A binder for this site on an Enterococcus iron chaperone has to cover exposed aromatic and other greasy side chains that lie among polar groups and open loop backbone. Burying the former is favorable, but any polar group stripped of water along the way needs a new hydrogen-bond partner. Every structure and binding outcome described here comes from computation, with nothing measured in an experiment.

Target sequence: MDAYLHAQPLARQEILTKVRQLIRQGAPEAIEKISYGMPTFWQGENVVHFANFKHHLGFYPTPEAISHFANQLTDYKTSKGAVQFPYSQAIPYELIGDITRWKVAQMEKK

Starting binder, a 64-residue minibinder: SAEIERRINRRIKETLEKAGNNEDLREKLILSVMGILAAGSPGYVSELFALFDQSDKEVAAASQ

Here is the predicted structure of the unmutated complex.
Amino acid sequence: MDAYLHAQPLARQEILTKVRQLIRQGAPEAIEKISYGMPTFWQGENVVHFANFKHHLGFYPTPEAISHFANQLTDYKTSKGAVQFPYSQAIPYELIGDITRWKVAQMEKK
Amino acid sequence: SAEIERRINRRIKETLEKAGNNEDLREKLILSVMGILAAGSPGYVSELFALFDQSDKEVAAASQ
């Protein structure tokens, strides 16, 4: 996790560190690792992934989360398990935290 | 298994490194990987390795 963040452009490291912090707060029992070339939070299975791109943050909270939060994601580009948050807009830190907490709650309910 | 997962992560890392600063190729690879995983097919390992081989060809072609 740290090596990935430190390899990113300095202009993005503050945003990505805050994203990491909000996800960690939403998934306090999760282990941070790299899976599929991406920062990953893992708690018995993958909770969420994220990745930095030049113009957007990629967020990968699984298809169920994208479907559940669809009404709050209408302004973003989405696919079956992915959403793009452009850096030209404010990064929705609270929403990222909400999605993460929802994912953990679903995983704990079974 | 652990060996298969290690091979998958190694191939992804190598393919992303070859893509370098080509953000379109990097994002295409990641979205394709996430799409294969989301589909949950029993053959997902074979699909991932086929994707990596195709991505290597696309990266090589784009570096011209």

In helix 1 of the binder, I8 and I12 rest against the target's Y36, while N9 hydrogen-bonds to its backbone. In helix 2, E23, R26 and E27 gather around target F53, with hydrogen bonds from E23 to the target's K54 backbone and from E27 to its H56 and Q84. Further along, I30, V33, M34 and L37 cover the target's Y36, M38, F53 and Y60, and A38 meets its P63.

All changes are made in the binder. Each variant is compared with the parent sequence, meaning the best design up to that point.

## Variant 1: positions 16 and 30

L16M with I30F is predicted to impair binding. In the parent sequence, L16 only grazes target G37, whereas I30 sits between target M38, F53 and Y60. A phenyl ring may be too bulky there, but the variant cannot be placed reliably on the target, so its contacts are unknown.

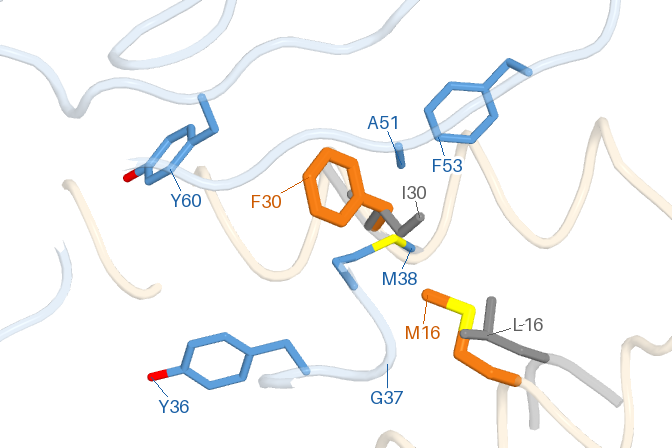
I30F and L16M near target Y36, G37, M38, F53 and Y60, with old side chains in gray, new ones in orange and target residues in blue. Each close-up shows one of several predicted models, with close polar atoms joined by dashes; only those that persist from model to model count as bonds in the text.

## Variant 2: positions 12, 56 and 59

With I12V, D56E and V59I, predicted affinity increases. The smaller V12 keeps the contact with target Y36, and binder positions 56 and 59, in helix 3, have no lasting target contact before or after. The contacts do not explain the gain. All three changes enter the parent sequence.

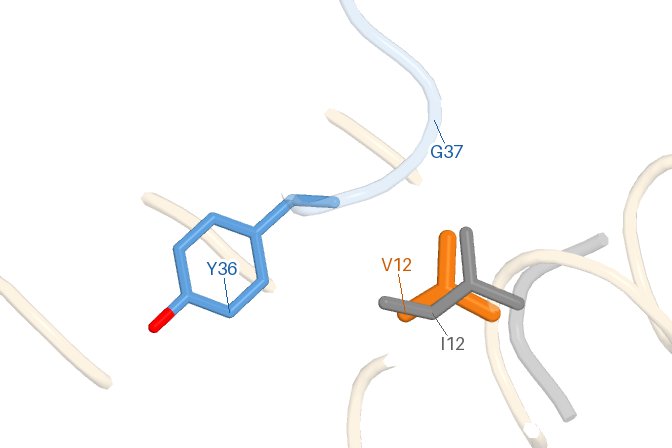
I12V beside target Y36 and G37.

## Variant 3: positions 9, 31 and 38

N9V, L31F and A38D give a predicted loss, and no dependable model of the complex. Valine lacks the amide that N9 offers the target's Y36 backbone. The other changes put a ring where L31 skims target Y60, S79 and A82, and a charge where A38 now meets target P63 and K80. Any of them could be responsible.

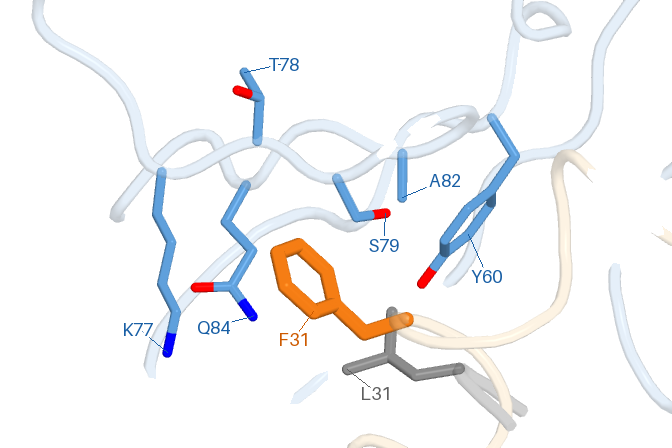
L31F among target Y60, S79, A82 and Q84.

## Variant 4: positions 27, 30 and 33

The variant with E27M, I30L and V33F is expected to be a much weaker binder. Methionine cannot reproduce the hydrogen bonds from E27 to target H56 and Q84, and the other changes reshape the surface facing target Y36, M38, F53 and Y60. The binder's position is uncertain, leaving these explanations tentative.

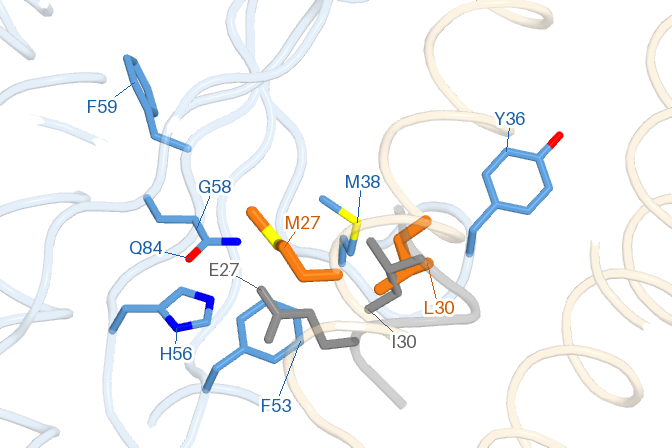
E27M and I30L with target M38, F53, H56 and Q84.

## Variant 5: positions 9, 23 and 31

Predicted affinity decreases sharply with N9Y, E23R and L31I. No trustworthy arrangement emerges. Tyrosine may be too long to replace the bond from N9 to the target's Y36 backbone, and arginine brings positive charge beside target K54, where E23 lay. The leucine at 31 had only marginal contacts to lose.

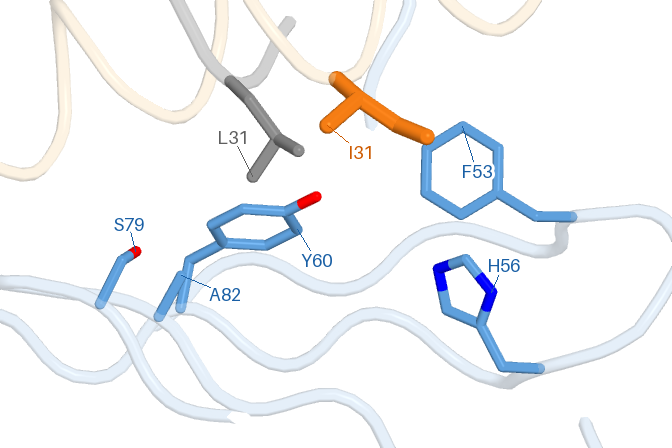
L31I near target Y60, S79 and A82.

## Variant 6: positions 26, 30 and 33

For R26L, I30L and V33L, the predicted effect is negative, with the binding geometry unresolved. R26 only brushes target F53 in this parent sequence, while I30 and V33 lie against the target's hydrophobic patch. Leucine is as greasy as isoleucine but branches differently, which could matter between target M38, F53 and Y60.

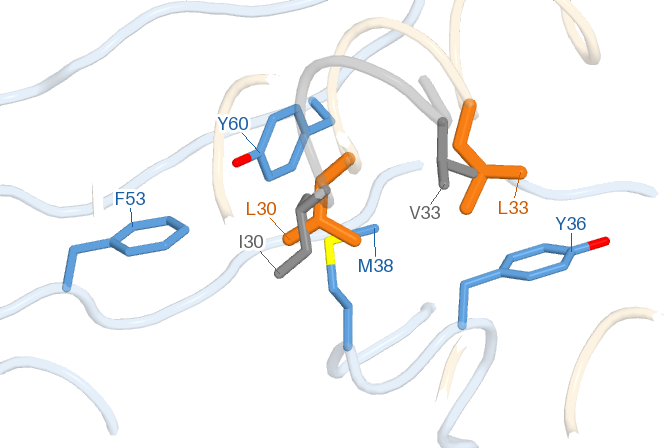
I30L and V33L against target Y36, M38, F53 and Y60.

## Variant 7: positions 27, 37 and 39

E27Q, L37F and A39L leave predicted affinity about the same. The binder shifts, and Q27 gives up the glutamate's bonds to target H56 and Q84 for one to the K54 backbone. F37 keeps target Y36 and adds Y60, which it also hydrogen-bonds through its own backbone, while position 39 still only skims target K80.

Elsewhere, binder I30, L31 and A38 gain target G37, F53 and Y60 respectively, while I30 loses Y60, V33 loses Y36 and A38 loses P63. These exchanges seem to cancel, and the parent sequence stays.

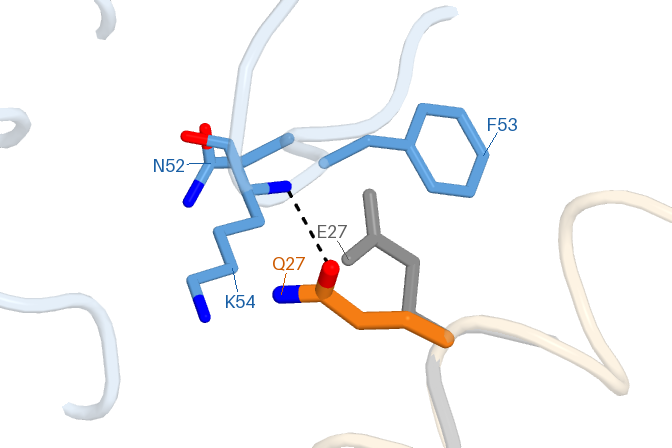
E27Q by target N52, F53 and K54, with the old binder laid onto the new pose.

## Variant 8: positions 9, 23 and 27

N9L, E23R and E27L are predicted to impair binding severely. Leucines remove the side chains that hydrogen-bond to the target's Y36 backbone, H56 and Q84, and the charge beside its K54 is reversed. Lost polar pairing is a plausible cause, though the complex is too uncertain to confirm it.

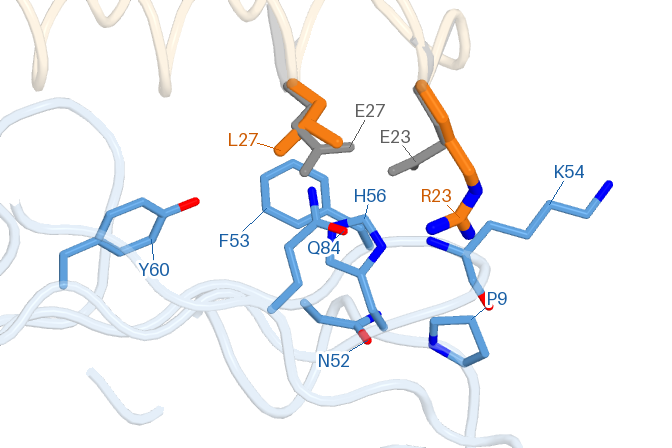
E27L and E23R near target F53, K54, H56 and Q84, with the variant laid onto the earlier design's pose.

## Variant 9: positions 27 and 33

Combining E27K and V33F brings a large predicted loss and no credible placement. Lysine puts a positive hydrogen-bond donor where an acceptor met target H56 and Q84, and phenylalanine may crowd target Y36. Both variants carrying F33 also lose E27, so the two effects cannot be separated.

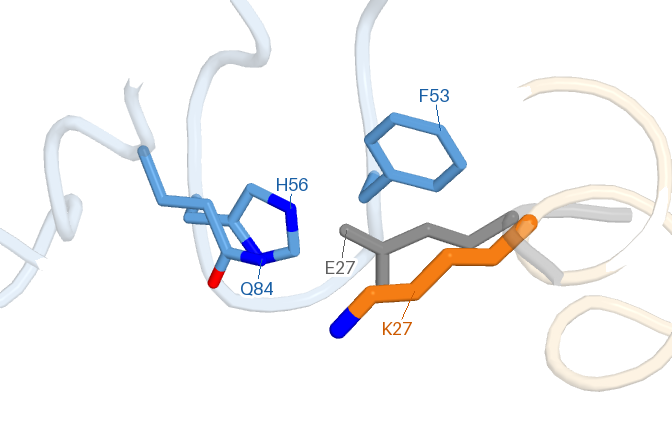
E27K facing target F53, H56 and Q84.

## Variant 10: positions 5, 37 and 38

E5R, L37F and A38V are expected to make a weaker binder. E5 has only a glancing contact with target Y36, and L37 a firmer one. Since F37 was accommodated in variant 7, suspicion falls partly on the bulkier valine beside target P63 and K80, but there is no reliable structure to check.

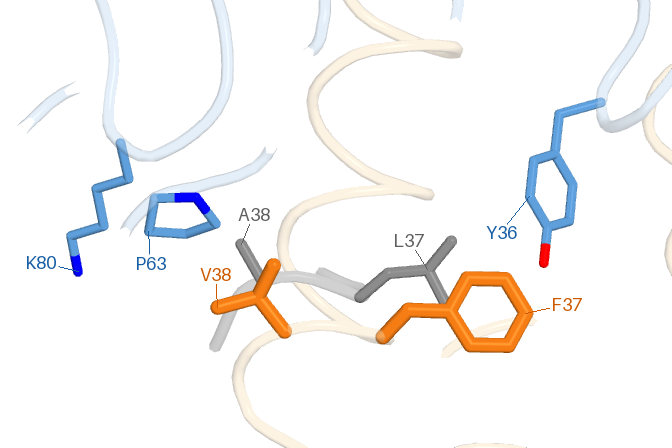
A38V and L37F with target Y36, P63 and K80.

## Variant 11: positions 8, 9 and 27

With I8D, N9V and E27M, the predicted effect is strongly negative. Aspartate replaces a greasy contact on target Y36 with a charge, while the other changes remove hydrogen-bonding side chains from both contacting helices. The model finds no convincing fit.

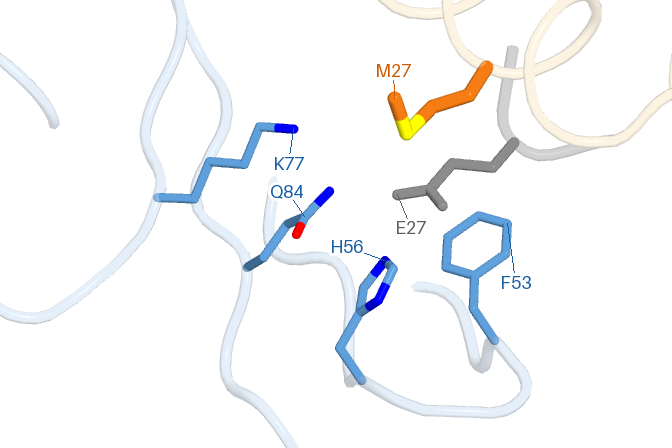
E27M near target F53, H56 and Q84, with the variant laid onto the earlier design's pose.

## Variant 12: positions 23 and 33

E23D and V33I produce a large predicted gain. In the parent sequence E23 merely lies against target K54, whereas D23 hydrogen-bonds to that residue's backbone and touches F53. The unchanged binder R26 now settles against target F53 and bonds to the N52 backbone, and I33 keeps target Y36 with an extra carbon.

The shorter acid may draw the helix closer to this loop, although the larger hydrophobic side chain could contribute too. Both changes are carried forward.

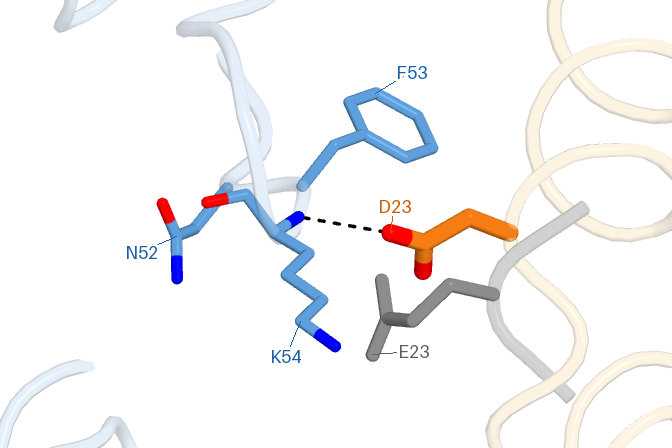
E23D at target N52, F53 and K54.

## Variant 13: positions 9, 27 and 34

Predicted affinity decreases steeply with N9V, E27T and M34W, and the binding mode is undetermined. Flexible M34 fits among target Y36, M38 and Y60, where a rigid indole may lack room. The amide at 9 is also gone, and threonine is probably too short to reach target H56 and Q84.

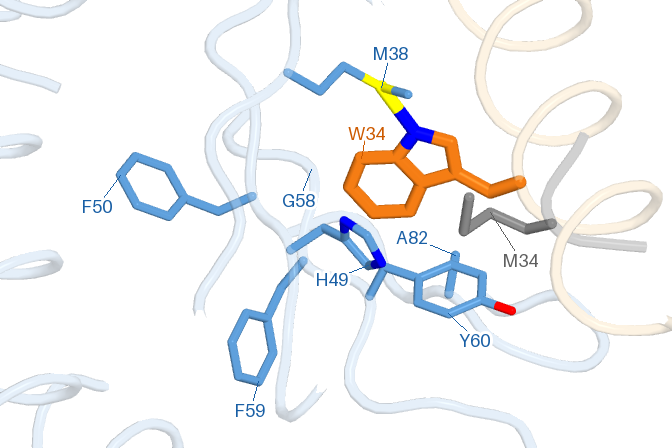
M34W among target M38, H49 and Y60.

## Variant 14: positions 27, 37 and 38

E27M, L37Y and A38E yield what is expected to be a far weaker binder. Besides removing the bonds to target H56 and Q84, they put a polar ring by target Y36 and a long acid by target P63. With no reliable view of the complex, the cost of each is unknown.

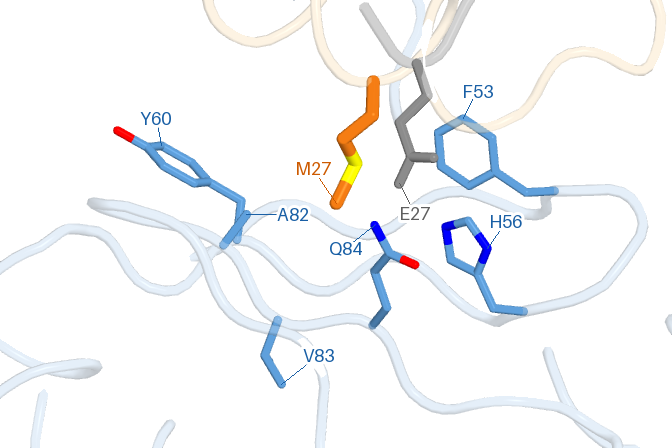
E27M beside target F53, H56 and Q84.

## Variant 15: positions 31, 33 and 35

L31E, I33L and G35R are predicted to improve binding. Where L31 hardly reached the target, E31 hydrogen-bonds to its Q84, while binder E27 loses its bonds to Q84 and H56. L33 stays on target Y36. R35 makes no steady target contact, but replacing glycine may stabilize the helix.

Binder L16 and D23 gain contact with target G37 and K54 respectively, and M34 loses target Y36. The three changes share the credit and all join the parent sequence.

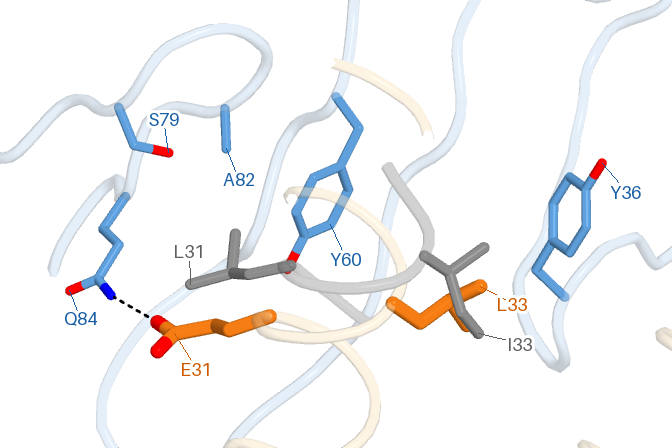
L31E and I33L with target Y36, Y60 and Q84.

## Variant 16: positions 26, 27 and 33

R26D, E27S and L33V cause a large predicted loss. D26 loses the bond to the target's N52 backbone and scarcely reaches F53, while S27 keeps target F53 but not H56. V33 only grazes target Y36, and binder L16 leaves target G37. All three side chains are shorter, suggesting that reach matters here.

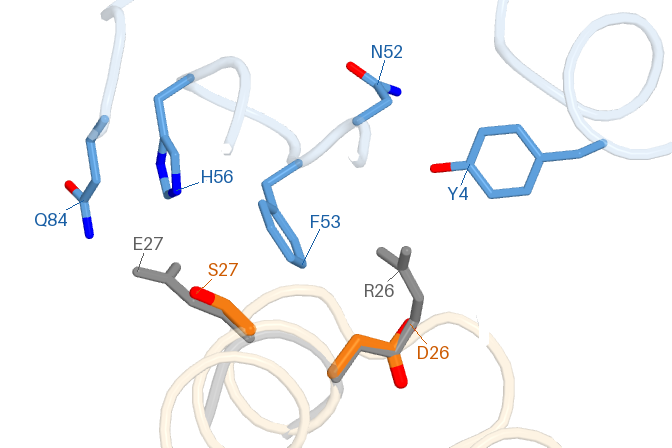
E27S and R26D near target N52, F53 and H56.

## Variant 17: positions 31 and 33

The predicted effect of E31M with L33M is strongly negative. M31 trades the hydrogen bond to target Q84 for nonpolar contact with Y60 and A82, and M33 remains on target Y36. Binder E27 regains its bond to target H56, but L16 loses target G37. The added greasy contact apparently fails to compensate, though M33 may share the blame.

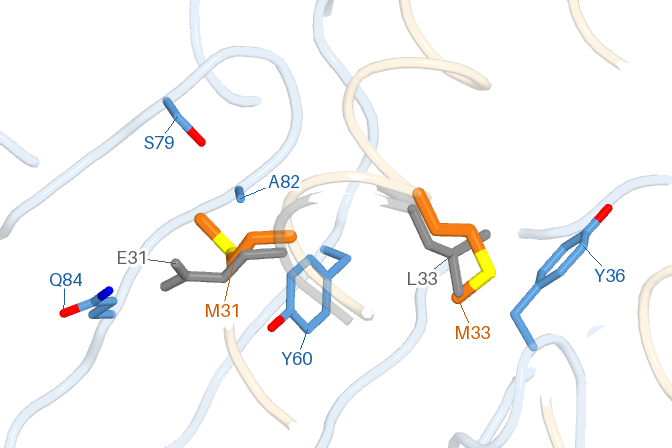
E31M and L33M with target Y36, Y60, A82 and Q84.

## Variant 18: positions 30, 33 and 34

I30V, L33N and M34V are predicted to impair binding greatly, leaving no well-defined complex. The valines shrink the side chains covering target M38, F53 and Y60, and asparagine puts a polar group against target Y36. Together they probably leave the hydrophobic center underfilled.

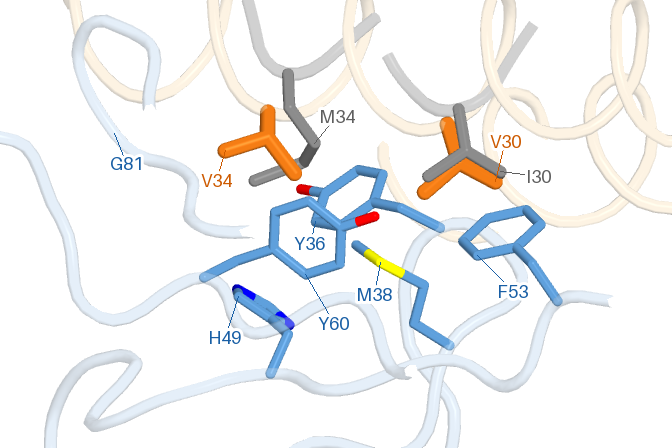
I30V and M34V over target M38, F53 and Y60.

## Variant 19: positions 16, 31 and 37

With L16M, E31L and L37F, predicted affinity decreases markedly. L31 touches target Y60 in place of bonding to Q84, M16 leaves target G37 and just brushes Y36, and F37 stays on Y36. The binder shifts, and E27 recovers its bonds to target H56 and Q84. However, I8 and N9 lose target Y36, and D23 no longer lies against target K54. As in variant 17, a nonpolar residue at 31 accompanies a loss, without being tested alone.

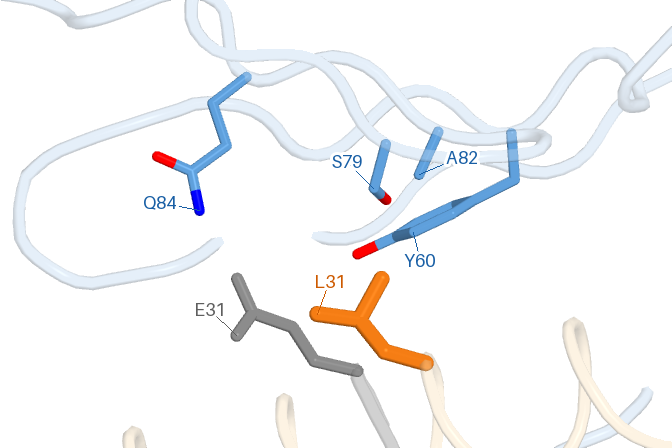
E31L near target Y60, S79, A82 and Q84.

## What this target wants

The best design overall is variant 15, expected to be a much stronger binder than the start, with a confidently predicted interface. It carries I12V, E23D, L31E, V33L, G35R, D56E and V59I.

Final sequence: SAEIERRINRRVKETLEKAGNNDDLREKLIESLMRILAAGSPGYVSELFALFDQSEKEIAAASQ

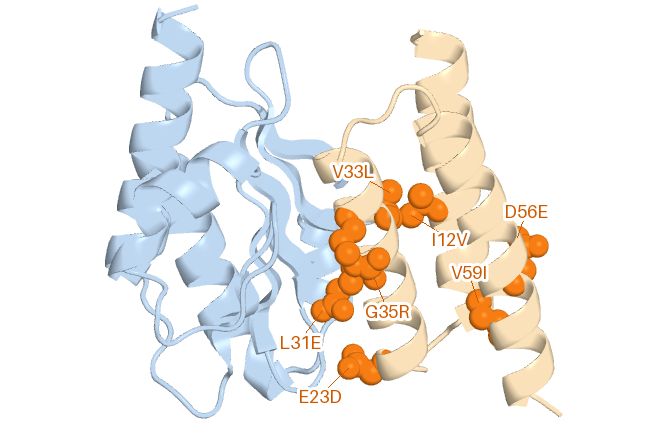
The whole final complex, with the target in pale blue, the binder in pale orange and side chains that differ from the start as orange spheres.

The predictions favor a center of medium-sized, nonaromatic hydrophobic side chains. Binder I30 and M34 cover target M38 and Y60, with I30 also on F53. Binder I8, V12, L37 and leucine or isoleucine at 33 surround target Y36, while L16 meets target G37 and a small A38 sits by target K80.

Around this center they favor polar side chains of the right length: N9 for the target's Y36 backbone, D23 for its K54 backbone, R26 for its N52 backbone and E31 for its Q84. Glutamate remains preferred at binder position 27, against target F53 and H56, and glutamine is the only replacement seen without a predicted loss.

The predictions argue against making these polar positions greasy, placing positive charge at 23 or 27, putting aromatic rings at 30, 33 or 34, shrinking the center, or enlarging A38. Because every variant combines changes, these preferences are inferred from patterns rather than established one residue at a time.